The target is the dinitrogenase iron-molybdenum cofactor biosynthesis domain-containing protein.

Target sequence: MKIALPVNEDKETVCISFGRTPLFLVLDAATGEKEYVDNSAAASQGGAGIKAAQILVDNGVDVLLTPRCGENAAAVFQAAEVAMYKTEGDSVEENLAAFKAGKLAVLSEIHSGFHNHGGK

Starting minibinder sequence: DDEFERVVRELMERMSERHRRRIRKLLRLLRRLQRRLRREMRSGNPDRREIRSLIYDIIYLRELIIRRARKALREDRRRRRRRGRRRDDDDDDD

This is the structural model for those sequences.
């Protein structure tokens, strides 16, 4: 099972901007192996949410932990059967521990705002 | 676009219902984006940055839908060959 989070460049805090995050952490829960995947969608002129979601799908992600997710990205994840959970606080390690403990809620708030998240 | 619609329809006719449901979710997203693009283009004060973003999303999503549909057909064919027979109950797990 692979778990992903959008992370800031410090690799310790969750990035609030899913589509424009600089990095994704991808954790293999069975081995504990961590991989940091560059988010090439962050530099896109538009449509970063769809492209960012597909990057994670192509990396075999099963679960996304994120503070929020746009409706376009969510549709891509739903079509790929990627489960989405809402992060609490900005600590990557605390959110991973909370997920493993079953304490994170399913992500129920899908943004219907701009699909262009600026500067893409 | 007639070519896209024809190709997707042909691919979907051959895939399992589980995969068809997944493709329909993406098609609904595509239609929503297309409606939003039409509304923005007809606006008295169109947002050019929003229009550009929507066009990019639509182009990318159309290509993604085709890629996903072709992958679904390959997965369905592998499932049938692994069983060595045609059993519809293996496709009913959806």
């Amino acid at each position: 099972m692979k778990i992903a989070l959008p992370v800031n460049e410090d690799k310790e805090t969750v990035c609030i901007s899913f589509g424009r995050t600089p990095l994704f952490l991808v954790l293999d829960a069975a081995t504990g192996e961590k991989e940091y995947v560059d988010n090439s969608a962050a530099a896109s002129q538009g449509g970063a949410g769809i492209k960012a979601a597909q990057i994670l799908v192509d990396n075999g992600v099963d679960v996304l932990l994120t503070p929020r997710c746009g409706e376009n990205a969510a549709a891509v994840f739903q079509a790929a059967e990627v489960a989405m959970y809402k992060t609490e606080g900005d600590s990557v390690e605390e959110n991973l521990a909370a997920f493993k403990a079953g304490k994170l809620a399913v992500l129920s708030e899908i943004h219907s705002g701009f699909h262009n998240h600026g500067g893409k | 676009d007639d070519e896209f619609e024809r190709v997707v329809r042909e691919l979907m006719e051959r895939m399992s219902e589980r995969h068809r449901r997944r493709i329909r979710k993406l098609l609904r997203l595509l239609r929503r984006l297309q409606r939003r693009l039409r509304r923005e283009m007809r606006s008295g004060n169109p947002d050019r940055r929003e229009i550009r973003s929507l066009i990019y999303d639509i182009i990318y999503l159309r290509e993604l839908i085709i890629r996903r549909a072709r992958k679904a057909l390959r997965e369905d064919r592998r499932r049938r060959r692994r069983r060595g027979r045609r059993r519809d109950d293996d496709d009913d797990d959806d």

All structures and binding effects here are computational predictions, with no experimental measurements behind them.

In simulations of the complex, the R67I mutant is predicted to bind less favorably than the starting design, our first template. Arg67, on the binder's third helix, forms a salt bridge with the target's Asp58, which uncharged isoleucine cannot do. The mutant has no reliable pose to inspect, but losing that charge pair is the likely cost. Arg67 stays.

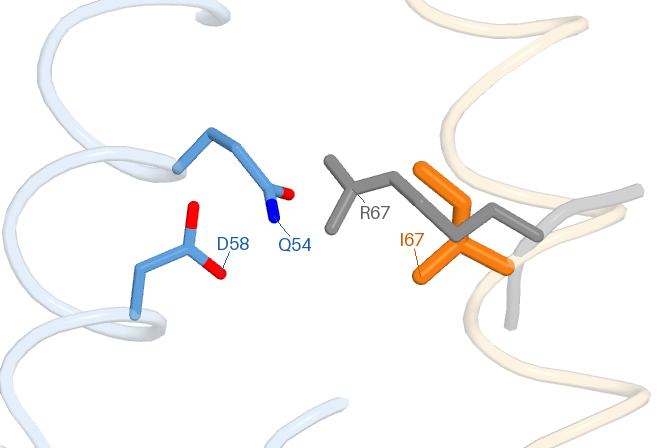
R67I beside target Gln54 and Asp58, with the old side chain in gray, the new one in orange and target residues in blue. The close-ups each come from a single predicted structure, whose polar contacts are dashed; some don't hold up in repeat predictions, and the text doesn't count them.

For L33Q, predicted binding is about unchanged from the template. Leu33, on the binder's second helix, only grazes the target's Ile50 and Asn72, and glutamine keeps just the faint contact with Asn72. Elsewhere, binder Arg36 gains a salt bridge to target Glu71, and binder Leu61 settles against target Ile50. These additions bring no clear advantage, so the template keeps its leucine.

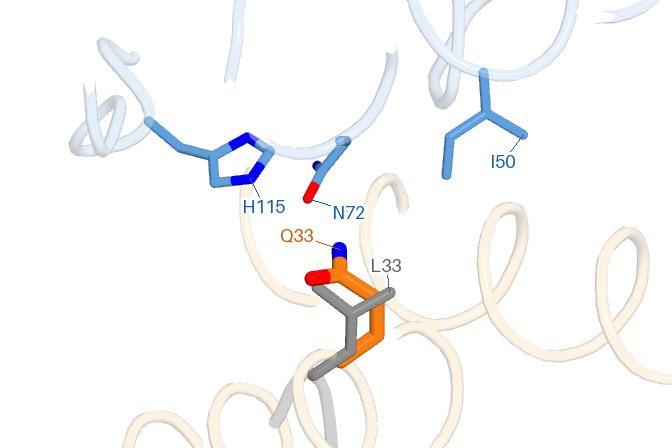
L33Q with target residues Ile50, Asn72 and His115.

L33G is predicted to make the binder less sticky toward the target. Glycine removes the side chain that brushed target Ile50 and Asn72, and the mutant cannot be placed with confidence. Since glutamine is tolerated here, the problem may lie less in losing a greasy contact than in glycine's tendency to loosen a helix. The replacement is dropped.

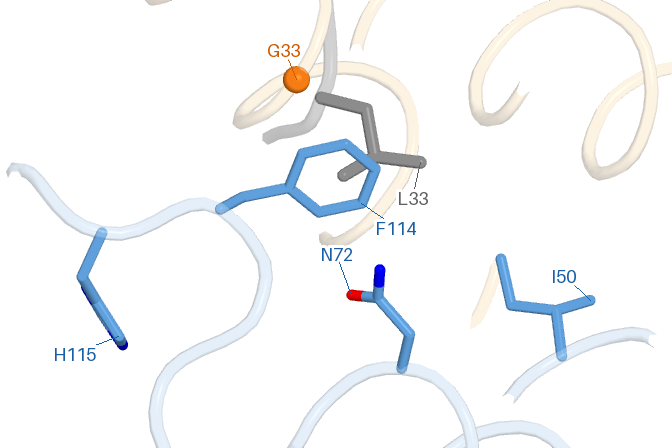
L33G with target residues Ile50, Asn72, Phe114 and His115.

Once R36Y is made, the modelled interaction is about as strong as the template's. Arg36, on the binder's second helix, has no steady partner in the template, whereas tyrosine rests against the target's Phe114. Two aromatic rings are a reasonable match, but a new contact does not guarantee a better design, and the template stands.

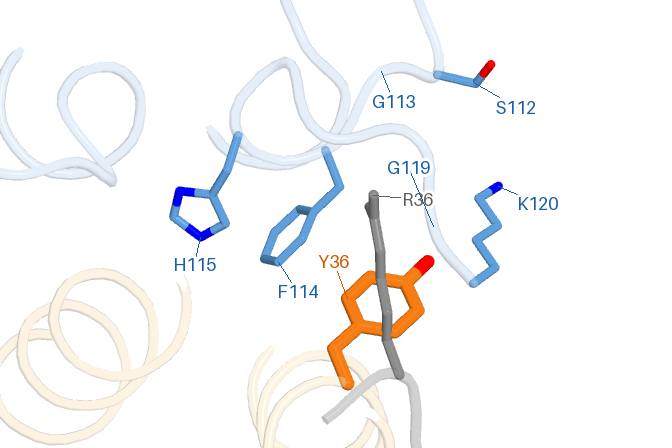
R36Y near target residues Ser112, Gly113, Phe114 and His115.

In simulations, the L33F mutant is predicted to bind less favorably than the template. No dependable pose shows what becomes of leucine's light contacts with target Ile50 and Asn72. Taken with the glycine and glutamine results, this suggests that the position suits a medium-sized, helix-friendly side chain better than a bulky ring. Leu33 is retained.

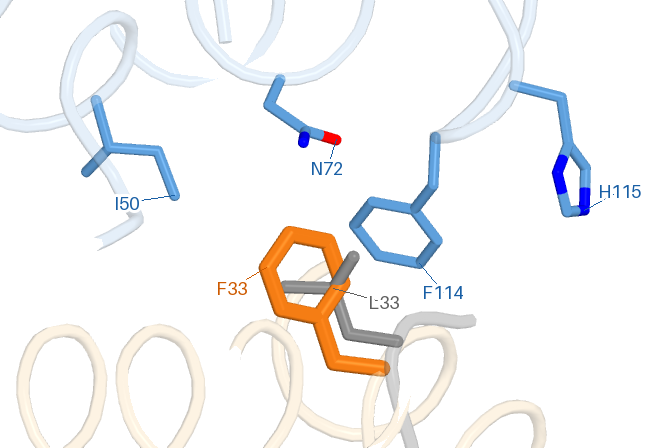
L33F with target residues Ile50, Asn72, Phe114 and His115.

For R36N, the prediction is a large improvement in binding over the template. Neither arginine nor asparagine holds a steady contact with the target, so the contacts at this position do not explain the gain. Elsewhere on the same helix, binder Lys25 now lies against target Ala79, which may reflect a shift in how the helix sits. The R36N mutant becomes the template.

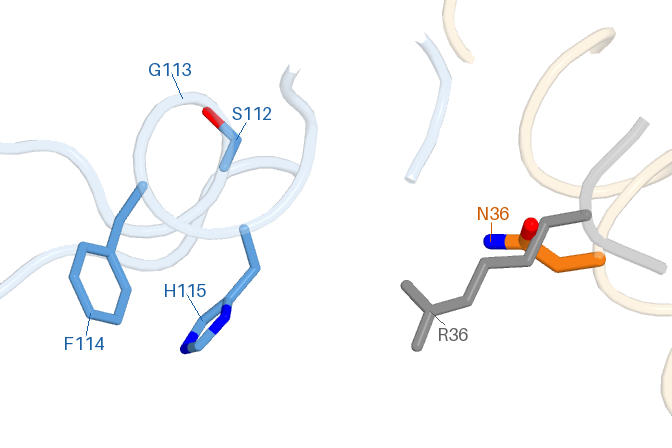
R36N near target residues Ser112, Gly113, Phe114 and His115.

R68F leaves the binder about as sticky as the new template, according to the prediction. Here Arg68, on the binder's third helix, only skims target Gln54, Val57 and Ala80. Phenylalanine sits against Ala79 and Ala80, a small nonpolar patch suited to its ring.

Other contacts shift too. Binder Tyr60 and Leu64 pick up target Gly47 and Val76, respectively, while binder Lys25 and Leu29 let go of target Ala79 and Ala75. Binder Arg32 also loses its hydrogen bond to target Asn72. Gains on the third helix appear to offset losses on the second, and the replacement is not kept.

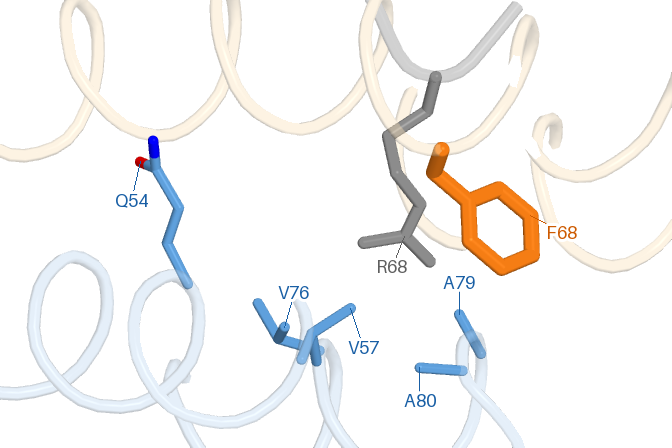
R68F with target residues Gln54, Val57, Val76, Ala79 and Ala80.

Once Y60L is made, the predicted interaction is severely undermined. Tyr60, on the binder's third helix, spreads across the target's Ile50, Lys51 and Gln54. The leucine mutant yields no trustworthy pose. A plausible reading is that this partly greasy, partly polar surface needs the broad ring and polar tip of tyrosine, both of which leucine lacks. Tyr60 stays.

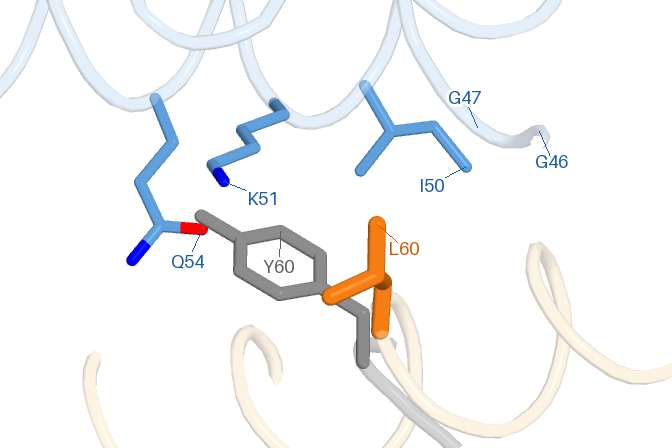
Y60L with target residues Gly46, Gly47, Ile50, Lys51 and Gln54.

In the modelled complex, the R32F mutant is predicted to bind far less favorably than the template. From the binder's second helix, Arg32 lies against target Glu71, forms a salt bridge with it and hydrogen-bonds to target Asn72. The mutant's placement is uncertain, but a phenylalanine side chain can supply neither polar interaction, which probably accounts for the drop. The template keeps Arg32.

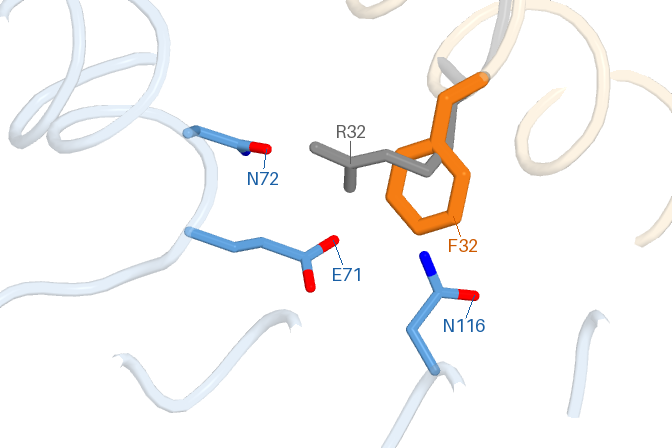
R32F, overlaid on the template's pose, with target residues Glu71, Asn72 and Asn116.

For R68Y, computed binding is greatly weakened relative to the template. Where arginine has only glancing contact with target Gln54, Val57 and Ala80, tyrosine hydrogen-bonds to Gln54 and presses against Gln54, Ala79 and Ala80. These contacts look helpful and do not explain the loss, especially as the similar phenylalanine is tolerated. Arg68 remains.

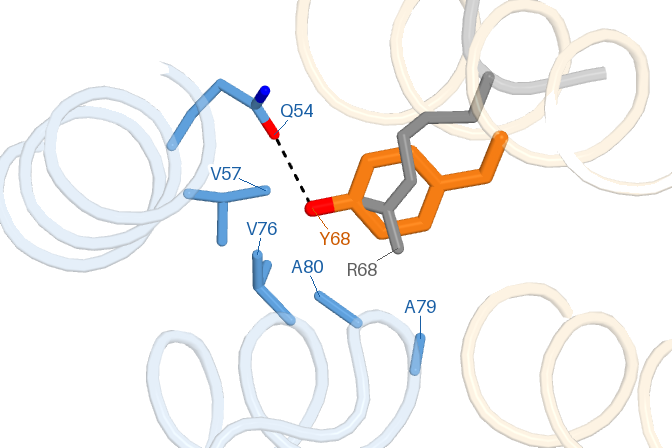
R68Y with target residues Gln54, Val57, Val76, Ala79 and Ala80.

R22F is expected to render the binder much less sticky toward the target. Arg22, on the binder's second helix, leans on target Glu81 and forms a salt bridge with it. Phenylalanine instead meets target Ala79 and Ala80, and binder Arg18 loses its own salt bridge to Glu81.

Farther away, binder Arg32 loses its packing against target Glu71 and its hydrogen bond to Asn72. Binder Asp57 gains a hydrogen bond to that same Asn72, and binder Tyr60 reaches target Gly47. These gains seem too little to make up for the lost polar contacts, and the mutant is set aside.

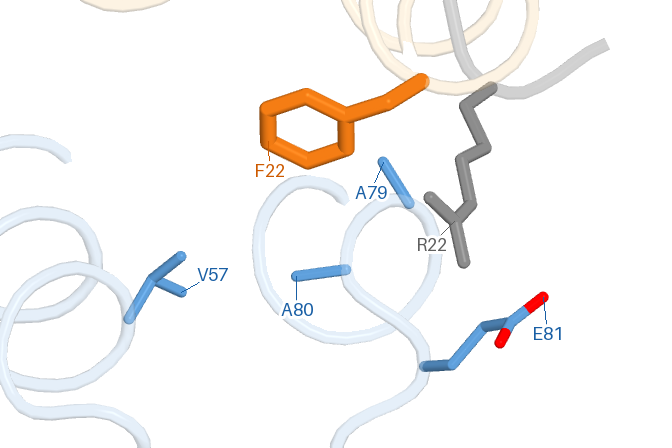
R22F with target residues Val57, Ala79, Ala80 and Glu81.

With S53L in place, the predicted interaction is weakened. Ser53, on the binder's third helix, fits against Gly46 in a target loop. Leucine, although larger, makes only marginal contact with target Gln45 and Gly46. A glycine-rich loop offers mostly backbone, which may be a poor match for a branched, wholly nonpolar side chain. Ser53 is kept.

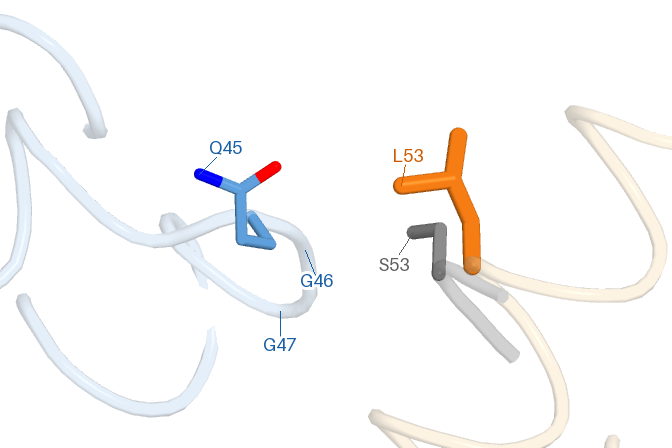
S53L beside target residues Gln45, Gly46 and Gly47.

In simulations, the L64V mutant is predicted to bind more favorably than the template. At this position on the binder's third helix, both leucine and valine rest against target Gln54. The shorter valine may fit there more comfortably, though the unchanged contact offers no clear explanation. L64V joins R36N in the template.

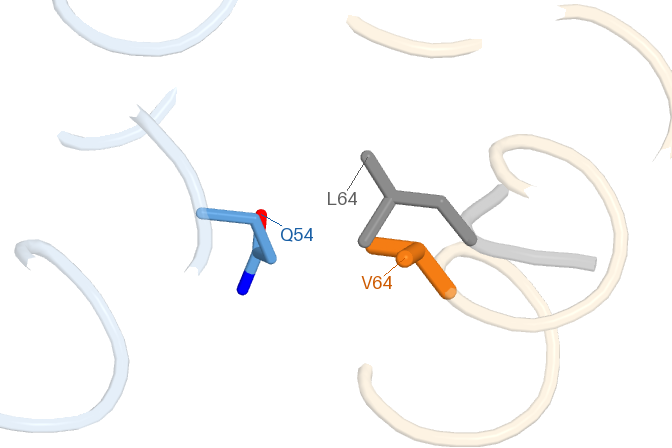
L64V beside target residue Gln54.

For R22N, predicted binding improves on the updated template. Arginine's salt bridge to target Glu81 gives way to a hydrogen bond from asparagine, which also nestles against Glu81 and Ala79. Binder Arg18 keeps its salt bridge to Glu81. The contrast with phenylalanine suggests that position 22 needs a polar partner for the glutamate, but not necessarily a charged one. R22N is carried forward.

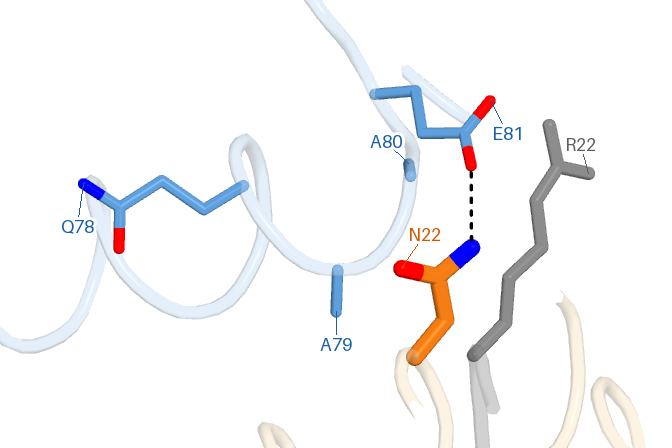
R22N with target residues Gln78, Ala79, Ala80 and Glu81.

K71R is predicted to make the binder neither noticeably more nor less sticky. Both side chains are positively charged, and neither makes a lasting target contact from this spot on the binder's third helix. That fits a conservative replacement having little effect, and the template keeps Lys71.

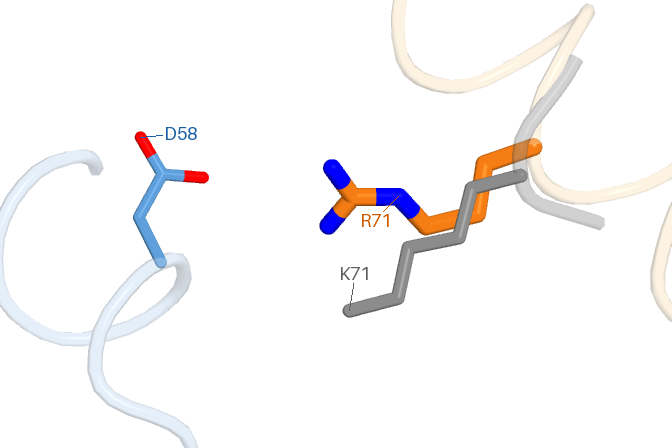
K71R with target residue Asp58.

Once S53R is made, the computed interaction is preserved at about the template's level. In this template, binder Ser53 touches target Gly46 and hydrogen-bonds to the backbone of Gly47. Arginine keeps the Gly46 contact without the hydrogen bond, while binder Tyr56 gains a contact with Gly46, perhaps in compensation. Since a long, flexible, polar residue is tolerated, size alone is unlikely to explain the leucine result. Ser53 stays.

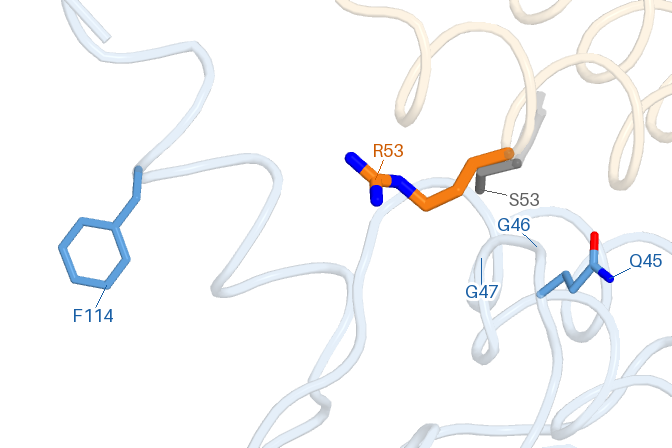
S53R with target residues Gln45, Gly46, Gly47 and Phe114.

The best design overall is R22N/R36N/L64V. It is predicted to bind far better than the starting design, and its interface is modelled with confidence.

Final sequence: DDEFERVVRELMERMSERHRRNIRKLLRLLRRLQRNLRREMRSGNPDRREIRSLIYDIIYLREVIIRRARKALREDRRRRRRRGRRRDDDDDDD

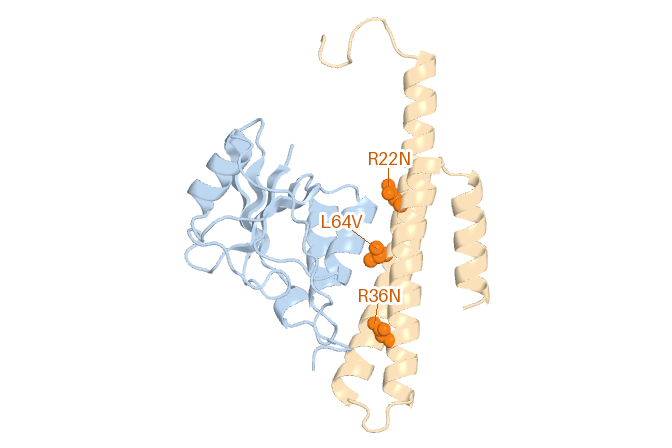
The whole final complex, with the target in pale blue, the binder in pale orange and the R22N/R36N/L64V side chains as orange spheres.

Against this target, the predictions favor two contacting helices that combine nonpolar packing with polar partners for the target's acidic residues. On the binder's second helix, Leu26 covers target Val76 and Ala79, Leu29 covers Ile50, Asn72 and Ala75, and Lys25 lies along Gln78 and Ala79. At one end of this stretch, target Glu81 is best served by a positive charge at binder position 18 and a short hydrogen-bonding asparagine at 22. At the other, binder Arg32 engages target Glu71 and Asn72.

On the binder's third helix, the predictions favor tyrosine at 60 across target Ile50, Lys51 and Gln54, compact valine at 64 against Gln54, and arginine at 67 opposite Asp58. Binder Ser53 and Asp57 hydrogen-bond to the backbone of target Gly47, while binder Arg68 does so to target Gln54 and the backbone of Ala79. Binder Glu50 and Tyr56 add contacts with the target's loop residues Phe114 and Gln45, respectively. Back on the second helix, asparagine at 36 is strongly favored despite having no steady target contact.

The predictions argue against trading the binder's polar contacts at 22, 32, 53 and 67 for hydrophobic side chains, and against leucine at 60, tyrosine at 68, and glycine or phenylalanine at 33. None of the added aromatic rings improves predicted binding, even where it makes new contacts. The favored replacements shorten selected side chains while leaving the target's acidic residues with polar partners.